# Design review: a minibinder against an aromatic-ring-hydroxylating dioxygenase

The target was an aromatic-ring-hydroxylating dioxygenase from Actinomycetes, possibly a single domain of the protein. Its binding site combined a largely hydrophobic helix face, the neighbouring strands and a stretch near the C-terminus.

Target sequence: MPASTSSISSARQIENLIARYSHLVDEGDFAEFGALFENAEFVSGEVSLRGGKAIEDLISSMLVVHDDGTLRTRHITTNILIEVNEDDDSAEARSYYNILQAVPGLLPLQMVAGGRYRDRFERREGTWSFARREVTIDFTGDTRYHLKTPQDA

The starting binder, 79 residues with four helices: MRLTRRERARLAMRRLKRVFSDEEISEILEAFGEIGAENGDVSFNDVLEIIADIVNEESGENFTVEEFDDVMVELMSAF

The predicted pose of the binder on its target:
Amino acid sequence: MPASTSSISSARQIENLIARYSHLVDEGDFAEFGALFENAEFVSGEVSLRGGKAIEDLISSMLVVHDDGTLRTRHITTNILIEVNEDDDSAEARSYYNILQAVPGLLPLQMVAGGRYRDRFERREGTWSFARREVTIDFTGDTRYHLKTPQDA
Amino acid sequence: MRLTRRERARLAMRRLKRVFSDEEISEILEAFGEIGAENGDVSFNDVLEIIADIVNEESGENFTVEEFDDVMVELMSAF
Repeated sequence: MPASTSSISSARQIENLIARYSHLVDEGDFAEFGALFENAEFVSGEVSLRGGKAIEDLISSMLVVHDDGTLRTRHITTNILIEVNEDDDSAEARSYYNILQAVPGLLPLQMVAGGRYRDRFERREGTWSFARREVTIDFTGDTRYHLKTPQDA
Repeated sequence: MRLTRRERARLAMRRLKRVFSDEEISEILEAFGEIGAENGDVSFNDVLEIIADIVNEESGENFTVEEFDDVMVELMSAF
């Protein structure tokens, strides 16, 4: 647990969770990324996946890790609206995201994806965590150096 | 006009939902990750073939590898 969680507001703690998502995935720390969703649901369109181990295994199998040990991405989250219900130990957030990438010699700096997050959070025994992240993908660029999947052929 | 990959993923997911519950679909996606993690020397396409075979055997359907690929890319594009 971050040492600062007991001394900062619920809204700040939630912003830190949102920021940790981006730091962990960009750094390729898939175990800690999965742990962020230990009791949470990840949703994209009509597809959902629950639990940290499932998420860790999936992203480890499908995301490109480059020679420096990272994804060479920047997941940038902006326009963050947070609503905390302290009485119910719950919170929601809505935000925009943009994923930038550059791969020397292969991919010039560009936005490779972007869209919106719709998040729910819960507090258990004084600790905030993700309950759900729903992703709406609005923009898709060149993902060849981010996703391991075969392209349309 | 050809369908985009996202449109194909949406259609494939709707086909899956006609046969499986949301929980069963999540279990199928989890199985993909587990097989890939346990068998690091198998290709992505080989894992899709295994998953398709299991799903088709259990359901009596004939989902294609491409349908699963479209779904997996849609999910992974969100990361």

At the start, the binder's F32, M72, L75, M76 and F79 gathered around the target's hydrophobic patch, which included F42, L58, I59, M62 and L63. Binder helix 1 made polar contacts with target E46, I137 and T140. All structures and changes in binding described here were predicted by a computational model, and none was observed experimentally.

## The rim around target S61, M62 and P150

Trial 1 made the swap F44L in binder helix 3, where the phenylalanine had rested against target M62 and P150. Predicted affinity rose, and the variant became the running best. The leucine kept both partners and added target K148 and T149, while binder N45 and L48 also reached P150. A smaller hydrophobic side chain probably let helix 3 settle closer to the target's C-terminal stretch.

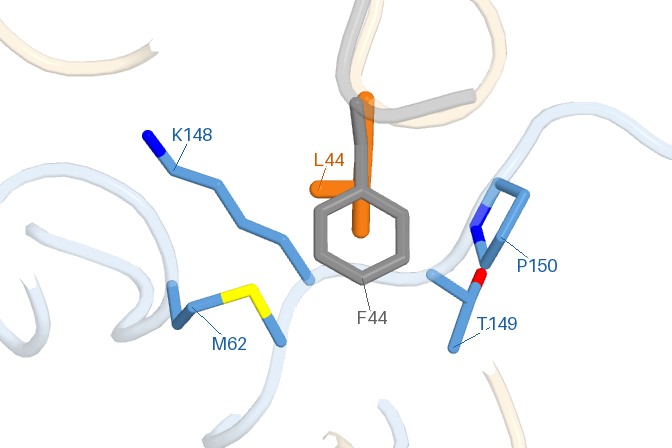
F44L beside target M62, K148, T149 and P150, with the old side chain in gray, the new one in orange and target residues in blue. Here and below, any dashes link polar atoms that lie close in one sampled model; the discussion ignores those that don't recur across predictions.

Trial 2 tested V47R in binder helix 3, replacing a valine that had no consistent contact with the target. Computed binding stayed about level, and the swap was not kept. The arginine formed a hydrogen bond to target S61, but binder N45 lost target P150 and binder M72 lost target M62. The polar gain may have been offset by the lost packing.

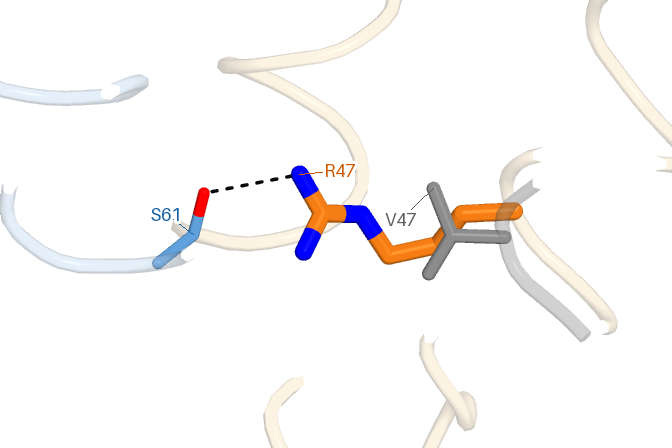
V47R on the binder, shown with target S61.

Trial 3 introduced M76Y in helix 4, where the methionine had lain against target L58, I59, M62 and L63. The predicted effect was neutral, so methionine stayed. The tyrosine retained L58 and M62, traded the other two for target L147, and hydrogen-bonded to the backbone of target K148. This looked like an exchange of contacts of similar worth.

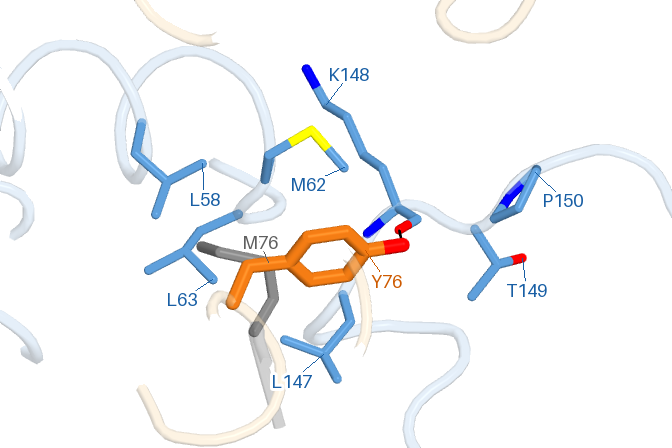
M76Y among target L58, M62, L63, L147 and K148.

Trial 4 placed G36H in helix 2, where the glycine had only grazed target S61. Computed binding went up, and G36H joined F44L in the running best. The histidine both leaned on S61 and hydrogen-bonded to it, probably because its polar ring spanned a gap that glycine could not. Farther away, binder E23 gained a salt bridge to target R50, and binder E30 a hydrogen bond to that residue's backbone.

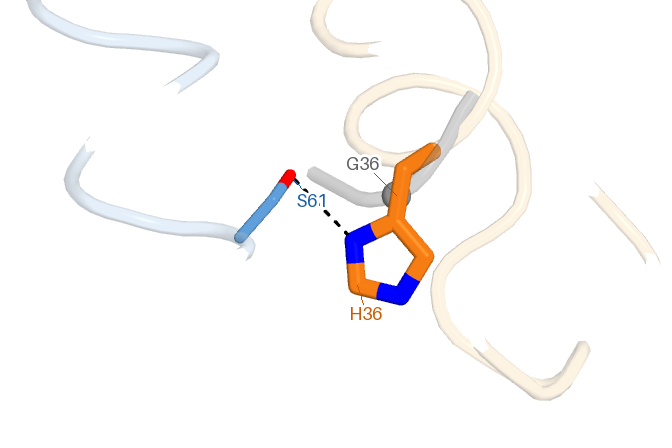
G36H next to target S61.

## Helices 3 and 4 facing the target's strands and tail

Trial 5 made the swap A78I in helix 4, where the alanine had nestled against target F42, V135 and I137. Predicted affinity fell sharply, and the swap was dropped. The isoleucine touched the same residues plus target S44, but binder L75 lost target L49 and binder E30 lost its bond to target R50. The bulky, branched side chain probably crowded a snug spot and disturbed contacts beyond it.

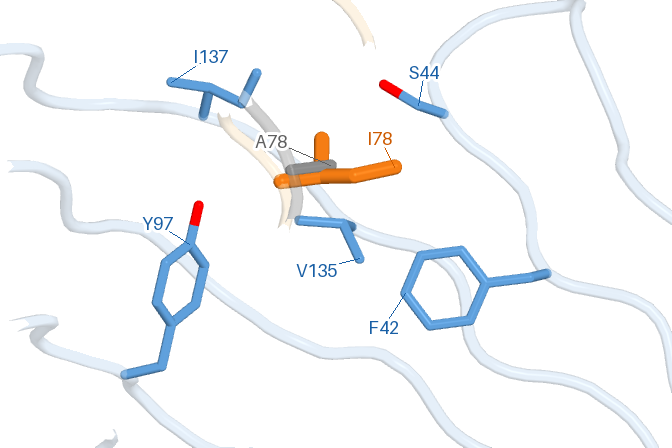
A78I with target F42, S44, Y97, V135 and I137.

Trial 6 tried N45S in helix 3, at an asparagine that had rested on target P150. Predicted affinity was essentially unchanged, and the running best stood. The shorter serine scarcely reached P150, and the salt bridge from binder E23 to target R50 disappeared. Neither contact appeared to contribute much.

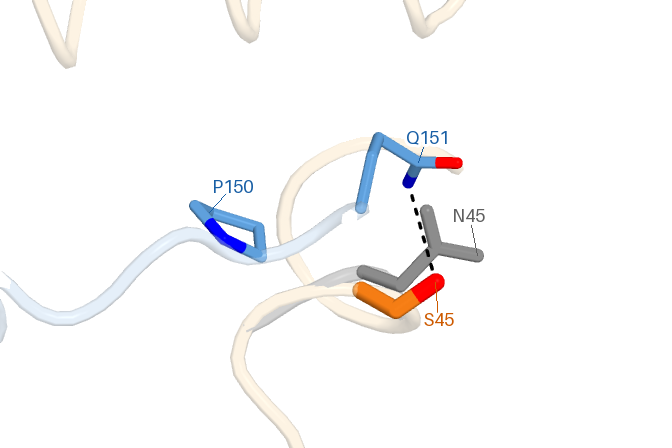
N45S near target P150 and Q151.

Trial 7 put L75R into helix 4, where the leucine had contacted target V47 and L49. The predicted effect was strongly negative, and leucine was retained. The variant could not be placed reliably on the target, so its contacts were unknown. A likely cause was the cost of burying a charge against a nonpolar surface.

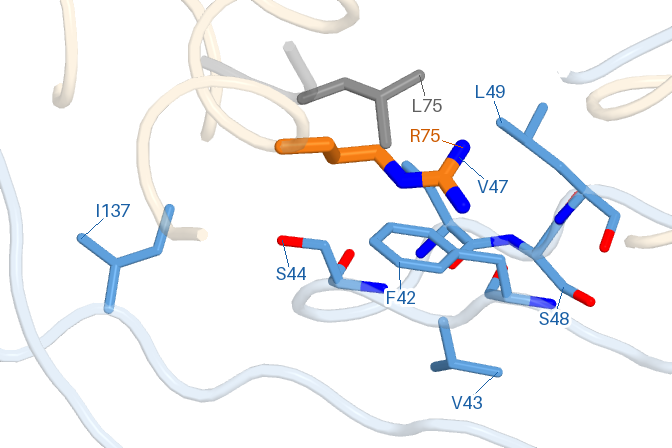
L75R overlaid on the earlier design's pose, with target F42, S44, V47, L49 and I137.

## Helix 1 and target E46

Trial 8 tested K17Y, at a binder lysine that had lain against target E46. Computed binding went down, and the swap was set aside. The tyrosine hydrogen-bonded to the E46 backbone, while binder E23 and E30 both lost their links to target R50. Those distant losses may have outweighed the new bond.

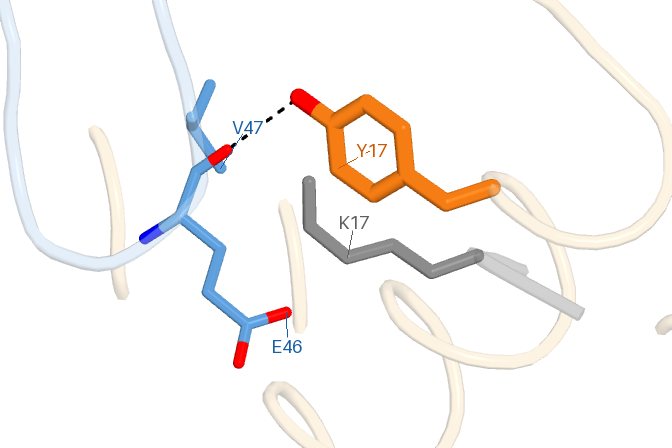
K17Y beside target E46 and V47.

Trial 9 made the swap K17R at the same lysine next to target E46. It was expected to reduce affinity, so lysine remained. The arginine touched E46, formed a salt bridge with it and bonded to its backbone, yet binder E23 lost target R50 and binder A78 lost target I137. The local contacts did not explain the decline, though both larger replacements may have disturbed the fit elsewhere.

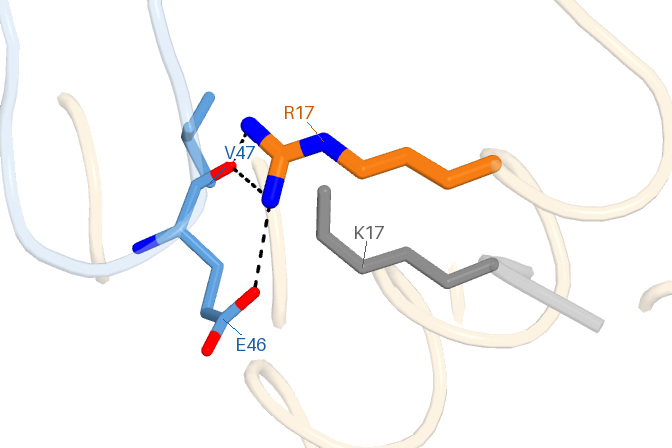
K17R beside target E46 and V47.

## Along helix 4, from target I137 to Q151

Trial 10 introduced E74G, at a binder glutamate that had only brushed target I137. Predicted affinity fell, and the swap was not carried forward. The glycine remained just as marginal to I137, and binder E30 lost its bond to target R50. Direct contacts offered little explanation; the glutamate may have mattered through its charge or its support of the helix.

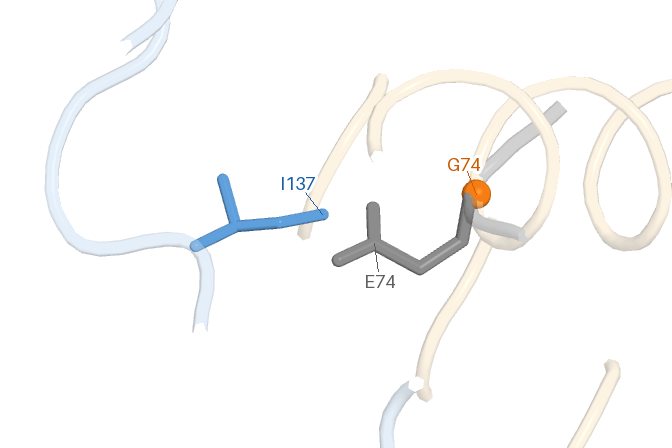
E74G with target I137.

Trial 11 tried A78S, at the binder alanine seated against target F42, V135 and I137. Computed binding hardly moved, and alanine stayed. The serine kept F42 and V135, lost I137 and gained a hydrogen bond to target S44. Taken with A78I, this suggested that small size mattered more here than strict hydrophobicity.

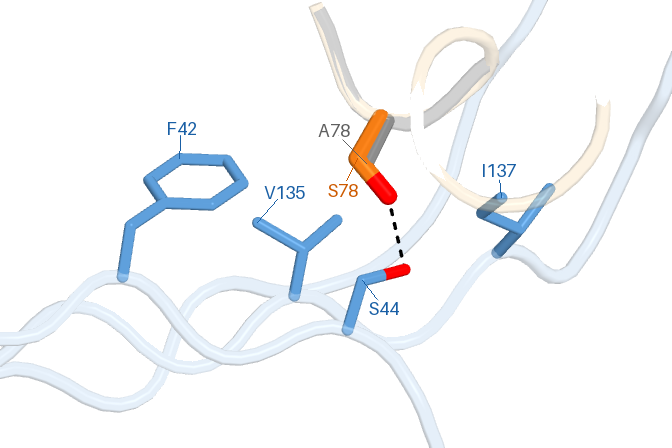
A78S among target F42, S44, V135 and I137.

Trial 12 tested E74I, again replacing the glutamate at the fringe of target I137. Computed binding went down steeply, and the swap was discarded. The isoleucine only skimmed target S44 and I137, while binder E23 and E30 lost target R50 and binder L44 lost target S61. Both glycine and isoleucine removed a charge and generally suit a helix less well than glutamate, although that did not explain why isoleucine cost more.

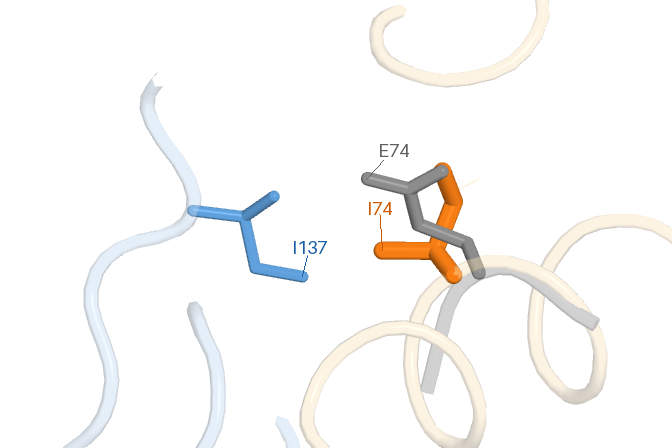
E74I with target I137.

Trial 13 made the swap D69F, where the binder aspartate had made only glancing contact with target P150 and Q151. The predicted effect was negative, so aspartate was kept. The ring lay against target K148, T149 and P150, but binder L29, E30 and F79 lost contacts with target V47, R50 and L49, respectively. Packing against the target's tail seemed to come at the expense of the strand across the site.

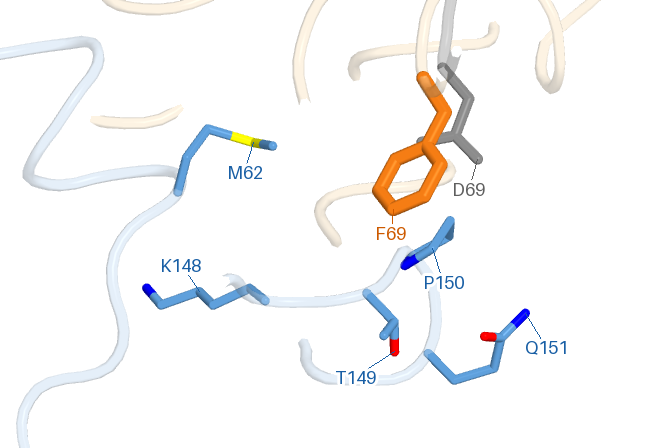
D69F near target M62, K148, T149, P150 and Q151.

## Helices 1 and 2 and the loop before helix 3

Trial 14 placed L29V in helix 2, where the leucine had touched target V47. The swap was expected to enhance affinity and entered the running best alongside F44L and G36H. The valine contacted both V47 and L58 of the target, and binder D22 reached target E46, although a few contacts were lost, including binder E23's salt bridge to target R50. The compact side chain may have fitted better between the target's strand and helix.

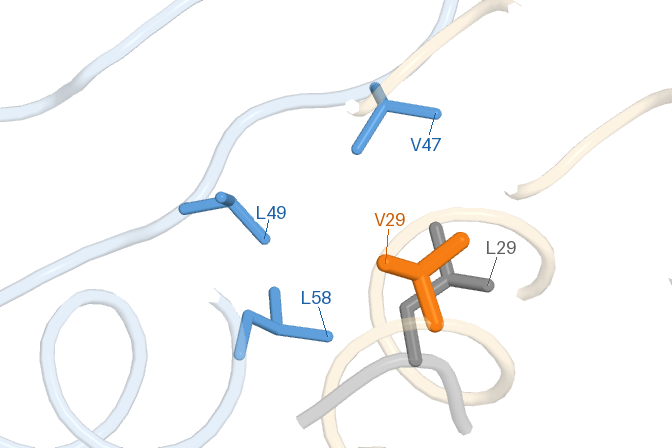
L29V with target V47, L49 and L58.

Trial 15 tested R6H in helix 1, where the arginine had rested on target I137 and hydrogen-bonded to the backbones of I137 and D138. Predicted affinity held about steady, and the swap was not adopted. The histidine made no lasting target contact, while binder L44 regained target P150. The arginine's bonds probably added little net benefit, as is common where water competes for them.

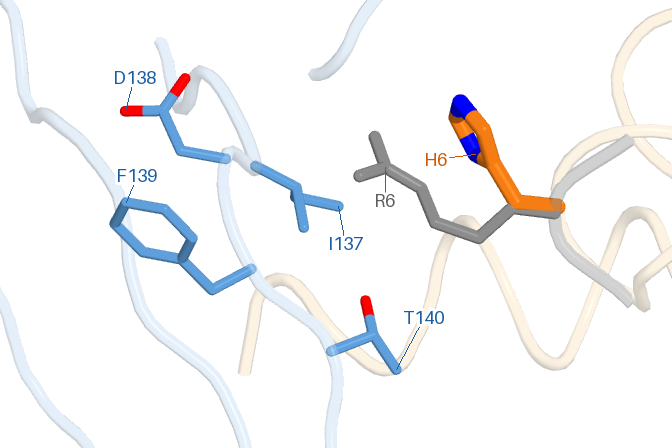
R6H near target I137, D138, F139 and T140.

Trial 16 introduced V42L in the binder loop before helix 3, at a valine with no persistent target contact. The predicted effect was positive, and the swap was added to the running best. The leucine also stayed clear of the target, but binder L44 regained target P150, and binder D69 and D70 formed hydrogen bonds to target Q151. The benefit was presumably indirect, perhaps through packing within the binder that adjusted helices 3 and 4.

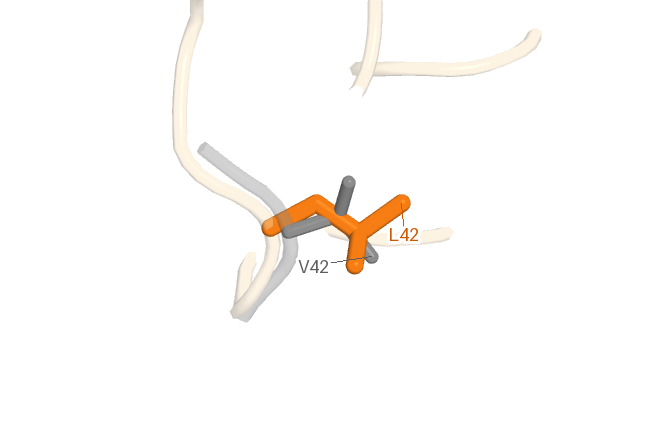
V42L on the binder, with no target residue close enough to be drawn.

## The helix face at target L58 and M62

Trial 17 tried M76V in helix 4, where the methionine then contacted target L58, I59 and M62. Computed binding was about the same, and the running best was unchanged. The valine touched target M62, L63 and L147, and the binder shifted on the target, rearranging helix 1's contacts. As with tyrosine, the interface seemed to accommodate a different size by finding other partners.

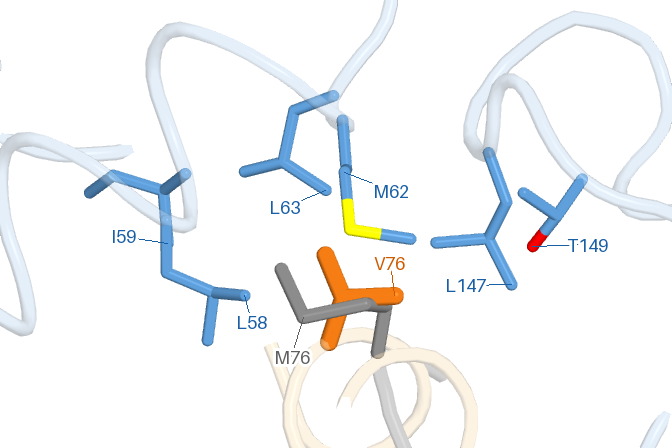
M76V among target L58, I59, M62, L63 and L147.

Trial 18 made the swap F32N in helix 2, where the ring had covered target L58 and M62. Predicted affinity fell by a wide margin, and phenylalanine was retained. No dependable bound arrangement emerged for the variant. A small polar amide probably could not replace the ring's broad nonpolar contact.

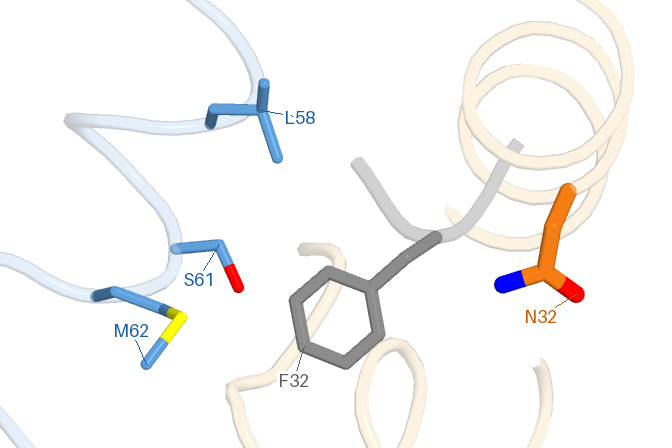
F32N overlaid on the earlier design's pose, with target L58, S61 and M62.

## The interface as a whole

The overall best design came from trial 16 and carried L29V, G36H, V42L and F44L. Its computed binding was far better than the starting design's, and its interface was modelled with confidence.

Final sequence: MRLTRRERARLAMRRLKRVFSDEEISEIVEAFGEIHAENGDLSLNDVLEIIADIVNEESGENFTVEEFDDVMVELMSAF

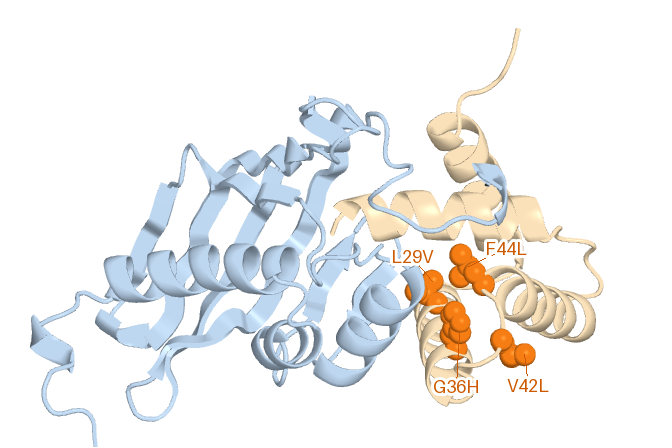
The final complex, with the target in pale blue, the binder in pale orange and the side chains that differ from the start as orange spheres.

The predictions favored a hydrophobic centre, with binder F32 on target L58 and M62 and binder L75 on target V47. Binder F79 also lay among many nonpolar target residues, but was never varied. Binder position 76 accepted methionine, tyrosine or valine, whereas position 78 called for something small, such as alanine or serine.

Around that centre, the predictions preferred a binder with valine at 29, leucine at 42 and 44, and a histidine at 36 able to hydrogen-bond to target S61. They also favored keeping binder K17, D69 and E74. The bond from binder E30 to the target R50 backbone vanished in several variants with lower predicted affinity, though its role was never isolated.

The swaps to avoid, by these predictions, were those that put a polar or charged group at binder position 32 or 75, added bulk at 78, or replaced the acidic residues at 69 and 74 with hydrophobic ones or, at 74, with glycine.